Nanobody mutations at the interface with Nocardioides IscA

The target was IscA from Nocardioides, an iron-binding protein involved in iron-sulfur cluster assembly.

Target sequence: MLALTDNATEIVNKLTEEVPGISALRIATEPDGESLSVSPAEAAAPDDVVLEQDGATIYVDQPASEFLSDKILDGGVDEEGNIQFALGQQA

The site comprised helix residues L15 and E18, loop residues V19 to I22 and E42, and strand residues L25, V38 to P40 and G81 to A86. The binder was a 121-residue nanobody, numbered sequentially along its chain.

Starting sequence: QVQLQESGGGLVQPGGSLRLSCAASGRIGRIHNMSWFRQAPGKEREFVAVAFVENGKLFYADSVQGRFTVSRDDAKNTVYLQMNSLKPEDTAVYYCAILASAEGVILARYWGQGTQVTVSA

Predicted complex (target, then binder):
């Protein structure tokens, strides 16, 4: 199951608190079946897996949930104050 | 790699109007929303307005509801903020932000440099 770092959790909570119309991030499989997309979401789609950690909510479509089973979502802030998310491997 | 440039700030009398623009340039992935924040001296940066690309929804902070209008020009990757009935309390540096997919990361939020709006008699 996808895991979130504390950093990722904090940043997701900040985005959802700061900006109306964002309740979660959603990770989905692109139509080509080869890549993932991440976007802000107000609600889960039918059949999404719902992940909750310390107030942060992530929706994951079914194909992506299997791929992400050994992944960790991390977040960070760069030197210019911009927010970024990246995937890594769970230990 | 992604740059945001705000314009349209300035000095205006109470009750006046200004129109801010923010153009995004560079290697931009899918844009999910475009938003405006502001920061007054000695205060934290606060949300003003957001326009969502996919569903077209618009949201506003309570303090500007009914006075400000956010809009977008998709062809130009540009977001606008029409500010009417300006009050001294609207004095701040206004920042544009976009939430977008980017190379090397799966999602990012980028900030502009800011444009000063001053509302003074």

All structures and changes in binding were computed by a model that scored predicted interfaces, and none was measured. Each candidate carried two binder mutations and was compared with the reference, the best design up to that point.

The first candidate was F52Y+R109L. In CDR2, F52 had packed on target P20, G21, I22 and P40; in CDR3, R109 had formed a salt bridge with target E18 and both packed on and backbone-bonded to I83. The score was about level, and the start remained the reference. Y52 gained a hydrogen bond to the target's P20 backbone but left P40, while L109 held only I83 and framework F37 lost target E18. Gains and losses may have cancelled.

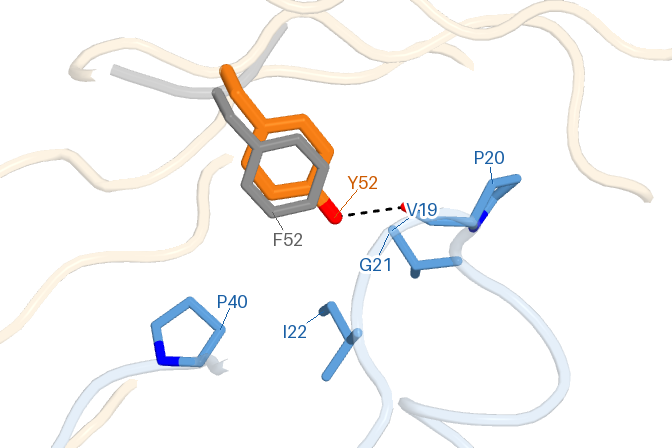
F52Y beside target V19, P20, G21, I22 and P40, with the old side chain gray, the new one orange and target residues blue. In every panel, a dashed line is a polar contact in that particular model; the text counts only contacts that most of the models share.

N55I+F59R changed two CDR2 residues: N55 had grazed target E42, and F59 had rested on target P20 and G21. The pair was predicted to destabilize the complex greatly. I55 found no steady contact, R59 formed a salt bridge with E42, and both positions 52 and 59 lost P20 and G21. An exposed ion pair probably could not replace aromatic cover on that loop.

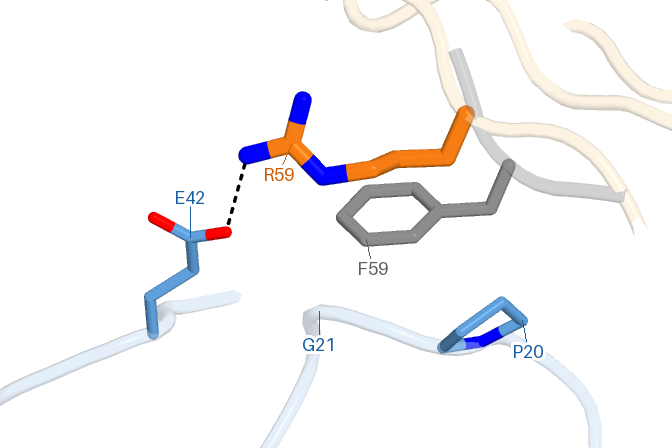
F59R with target P20, G21 and E42.

In V50E+L107K, CDR2's V50 had touched target V19, while CDR3's L107 had packed on target L25, V38 and F85 and bonded to the F85 backbone. This candidate was far inferior by the score. The model could not place it reliably, plausibly because both mutations put charges against nonpolar surface.

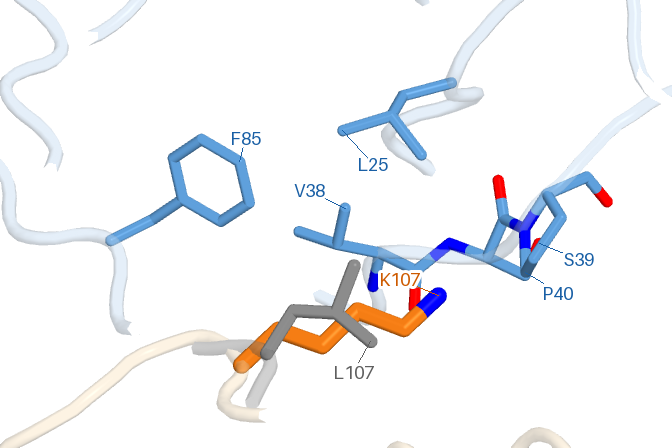
L107K with target L25, V38, S39, P40 and F85.

F59R+Y110H altered the ring over target P20 and G21 and a CDR3 tyrosine lying on target N82. A large destabilization was predicted. R59 retained P20 and paired with E42 but lost G21, and H110 hardly reached N82. Thinner packing at either position could have been responsible.

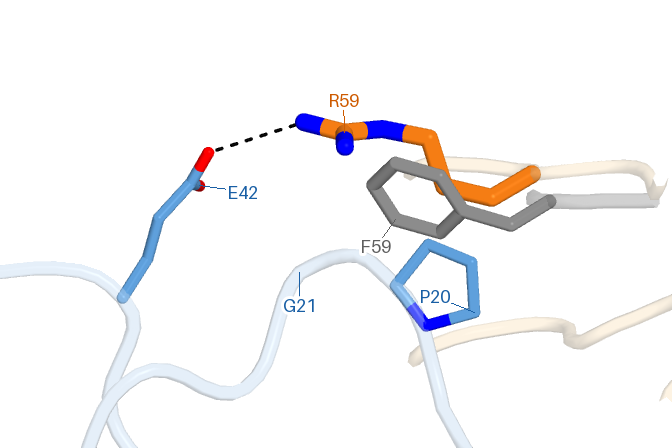
F59R near target P20, G21 and E42.

A108G+R109L changed a CDR3 alanine that only brushed target I83 and Q84, along with the arginine paired with target E18. It was predicted to stabilize the complex and became the reference. G108 still made little contact, and L109 kept the packing and backbone bond at I83, while the salt bridge and binder F37's contact with E18 disappeared. The contacts did not explain the gain. Since R109L had been neutral alongside F52Y, glycine may have helped the loop settle, but neither mutation was tested alone.

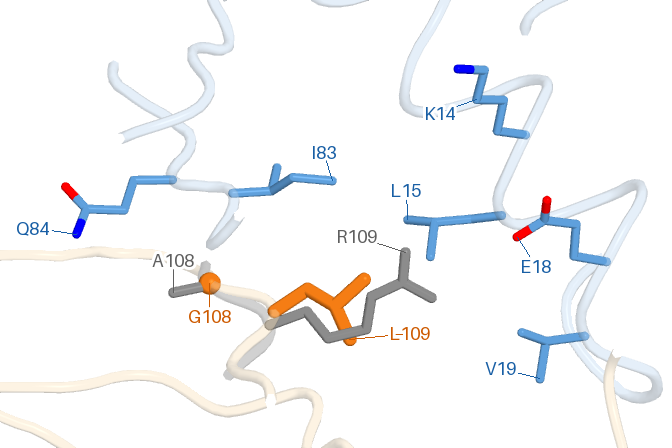
R109L and A108G with target K14, L15, E18, V19, I83 and Q84.

V50P+L107Y replaced the valine on target V19 and the leucine among target L25, V38 and F85. By the score it fell far below the reference, and no dependable pose emerged. Proline could have disrupted the binder's strand, and tyrosine may have fitted the hydrophobic patch poorly.

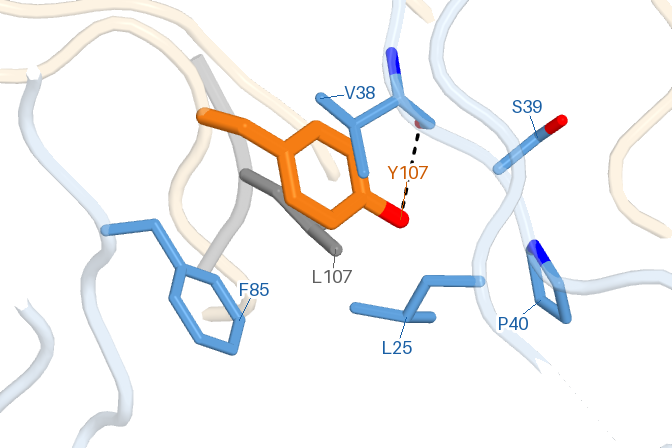
L107Y with target L25, V38, S39, P40 and F85.

R30T+L107W changed the same leucine and the binder's CDR1 residue R30, which had formed a salt bridge with the target's E30. The model predicted a much less stable complex and left its arrangement uncertain. The bulky indole may have crowded the patch, although removing the charge could also have contributed.

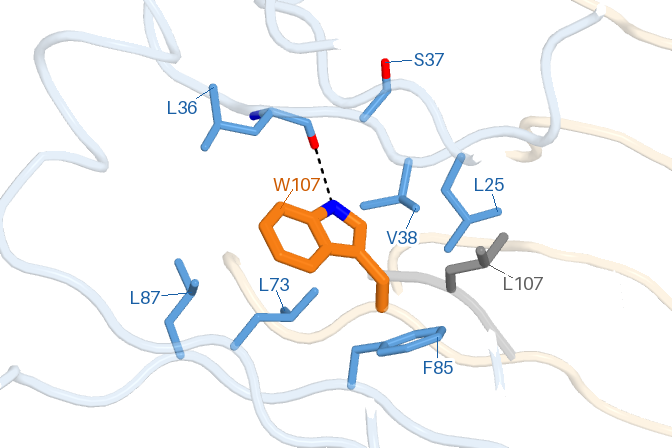
L107W with target L25, L36, S37, V38, L73, F85 and L87.

F59L+L99P exchanged the ring on target P20 and G21 and a CDR3 leucine that packed on target P40. The result was strongly inferior by the score, with no trustworthy binding geometry. Leucine offered less flat surface than phenylalanine, and proline may have distorted the base of CDR3.

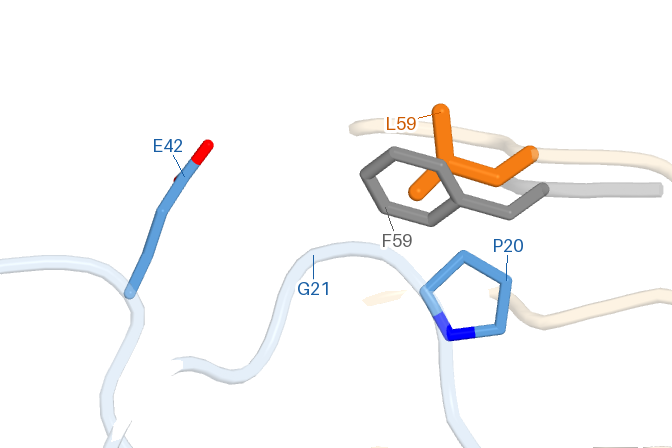
F59L with target P20, G21 and E42.

G108Y+Y110M involved the glycine skimming target I83 and Q84 and the tyrosine on target N82. Predicted stability was essentially unchanged, so neither mutation was kept. Y108 remained marginal and M110 packed on N82. Elsewhere, binder S101 bonded to the target's V38 backbone, binder V105 moved from target Q84 to L36 and L87, and binder I106 lost target V38 and F85. The loop apparently traded contacts without net benefit.

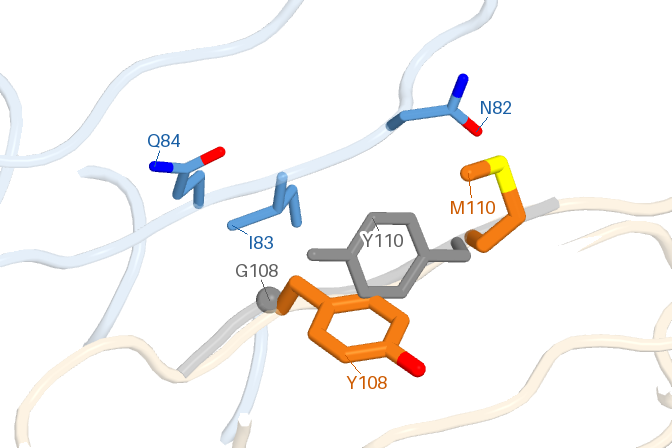
Y110M and G108Y with target N82, I83 and Q84.

H32Y+L58T combined a CDR1 histidine that packed on target S39 and P40 with a CDR2 leucine lacking any consistent contact. It scored about even with the reference, which stayed in place. Y32 covered the same two residues and T58 remained unengaged, suggesting that either ring served at position 32.

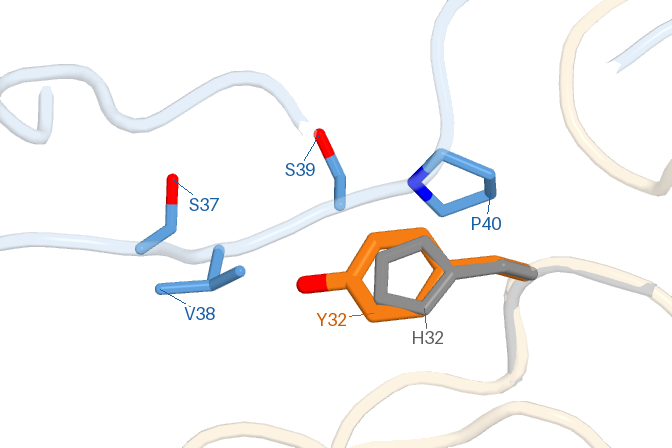
H32Y with target S37, V38, S39 and P40.

L99P+I106F changed the leucine on target P40 and a CDR3 isoleucine that packed on target V38, F85 and L87. Severe destabilization was predicted, and the binder could not be docked with confidence. This second poor result with L99P cast suspicion on the proline, leaving the effect of F106 unresolved.

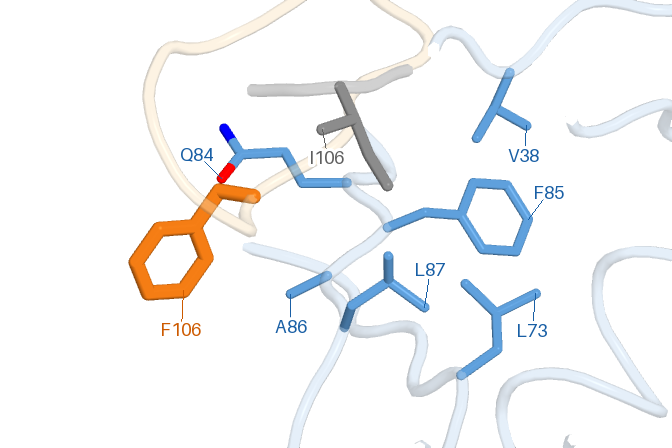
I106F, laid onto the reference's pose, with target V38, L73, Q84, F85, A86 and L87.

F59W+Y110F substituted the aromatics on target P20 and G21 and on target N82. The score hardly moved, and the reference stood. Both new rings preserved those contacts, so position 59 appeared to accept a larger aromatic, and the hydroxyl at 110 seemed dispensable.

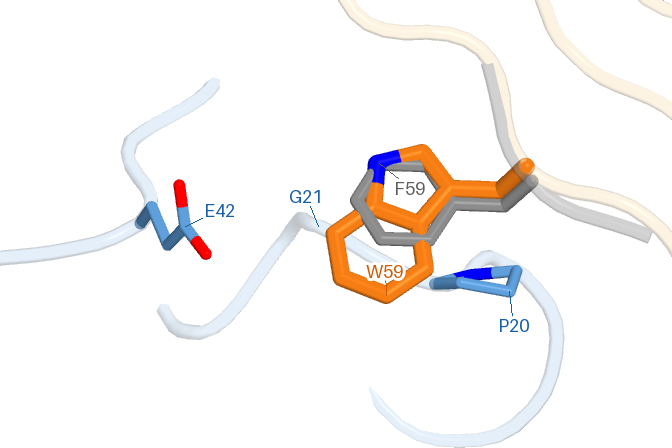
F59W with target P20, G21 and E42.

V50I+L109M altered the valine against target V19 and the leucine against target I83. The pair proved far inferior by the score. I50 only grazed V19 and P20, while M109 kept its backbone bond to I83 but no longer packed there. Both positions had stayed hydrophobic, so side-chain shape probably mattered.

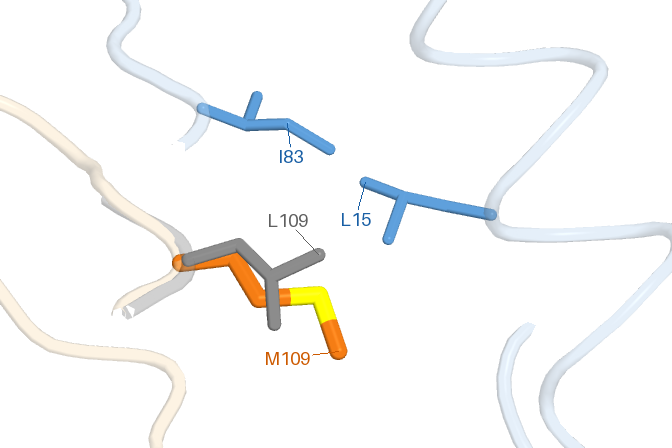
L109M with target L15 and I83.

N33L+L107F changed a CDR1 asparagine at the edge of target I22 and the leucine on target L25, V38 and F85. It was predicted to destabilize the complex substantially. Yet F107 kept all the leucine's contacts, L33 reached target P40, binder Y110 added target Q84, and binder I106 made a backbone bond with F85. These contacts did not account for the loss; strain around either larger side chain was possible.

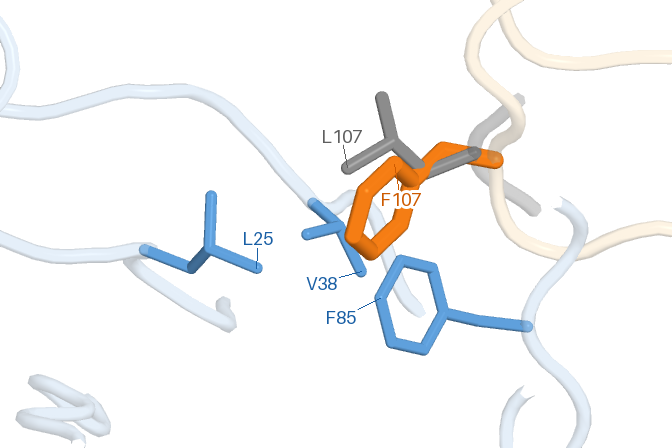
L107F with target L25, V38 and F85.

F52Y+I106P replaced the phenylalanine on target P20, G21, I22 and P40 and the isoleucine on target V38, F85 and L87. Superior by the score, it became the new reference. Y52 packed on P20 and G21 and hydrogen-bonded to the P20 backbone, while P106 retained V38 and F85. Binder R30 lost its salt bridge and binder V50 left target V19. Proline may have held CDR3 in a shape suited to binding, and the hydroxyl may have secured CDR2, but their contributions could not be separated.

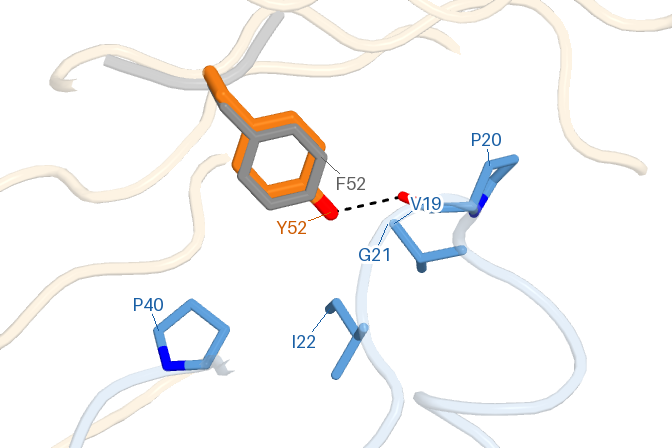
F52Y with target V19, P20, G21, I22 and P40.

N33M+Y52T changed the asparagine, now brushing target V19 and I22, and the tyrosine bonded to target P20. The candidate was inferior by the score. M33 packed on target G21 and I22, but T52 had no lasting contact. Threonine was probably too short to supply either the ring's packing or its hydrogen bond.

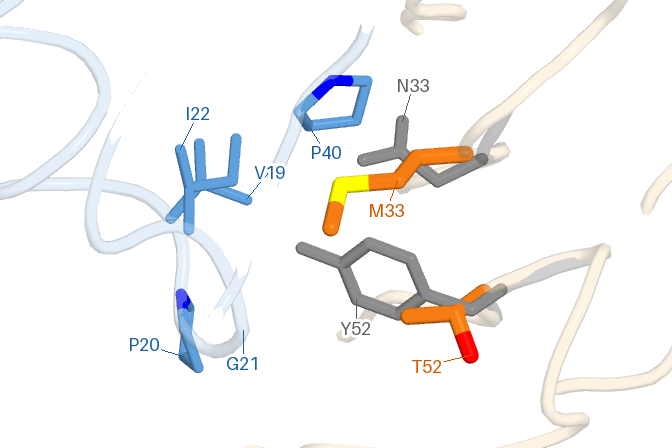
N33M and Y52T with target V19, P20, G21, I22 and P40.

Y52L+L99F replaced that tyrosine on target P20 and G21 and the leucine on target P40. Predicted stability dropped sharply. L52 scarcely met target G21 and E42, whereas F99 spread over target L15, I22 and P40. Binder N55 bonded to target E42 and binder L107 added target S39 and P40, but binder P106 lost target F85. The new contacts apparently did not offset the lost ring and the shift in CDR3.

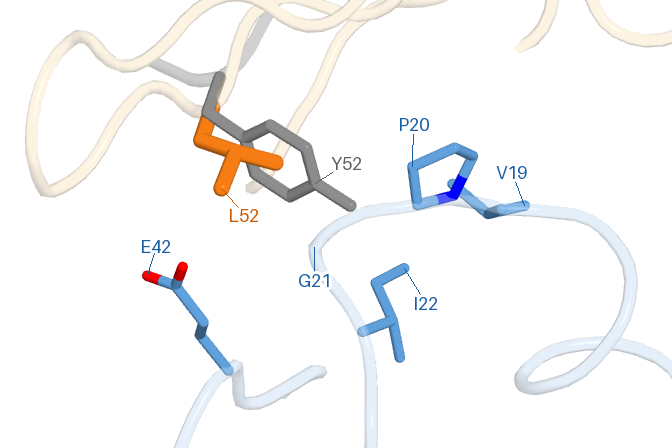
Y52L with target V19, P20, G21, I22 and E42.

L107M+G108F changed the leucine anchored on target L25, V38 and F85 and the glycine beside target I83 and Q84. It was predicted to destabilize the complex markedly. M107 kept the packing and added target S39 but lost the F85 backbone bond; F108 packed on Q84 as binder V105 left it. Weaker strand pairing was a plausible cause.

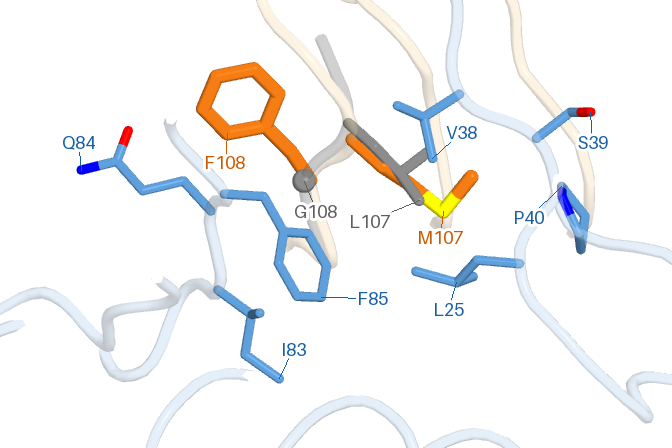
L107M and G108F with target L25, V38, S39, P40, I83, Q84 and F85.

The best design overall was F52Y+I106P+A108G+R109L. It was far superior to the start by the score, and its interface was predicted with confidence.

Final sequence: QVQLQESGGGLVQPGGSLRLSCAASGRIGRIHNMSWFRQAPGKEREFVAVAYVENGKLFYADSVQGRFTVSRDDAKNTVYLQMNSLKPEDTAVYYCAILASAEGVPLGLYWGQGTQVTVSA

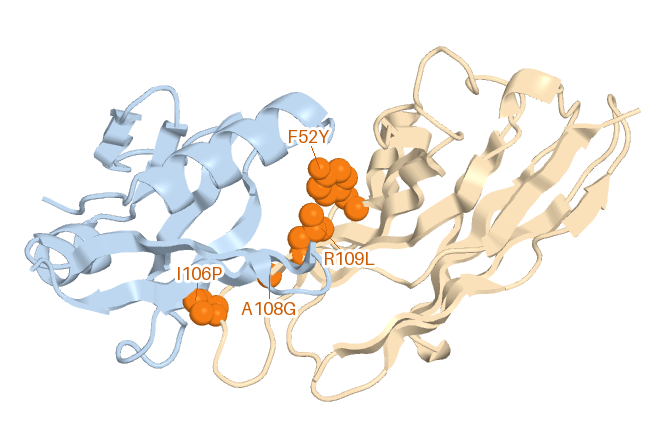
The final complex, with the target pale blue, the binder pale orange and side chains that differ from the start as orange spheres.

The predictions favored a binder that gripped two parts of IscA. Along the target's strand, binder L107, L109 and W111 made hydrogen bonds to F85, I83 and N82. Position 107 appeared to need leucine against target L25, V38 and F85, since every candidate replacing it fared much worse, though always with a second mutation. The preferred neighbors were proline at 106, glycine at 108 and leucine at 109, with tyrosine, phenylalanine or methionine tolerated at 110. Over the target's P20 and G21, the predictions favored aromatics: tyrosine or phenylalanine at binder position 52, and phenylalanine or tryptophan at 59, supported by framework F47. Binder L99 and a ring at 32 covered target P40, and binder K57 paired with target E42.

The predictions argued against charges on the nonpolar patches, nonaromatic residues at binder positions 52 and 59, and replacing binder V50, L99 or L107. Salt bridges to target E18 and E30 appeared expendable, and extra contacts were no guarantee of better predicted binding.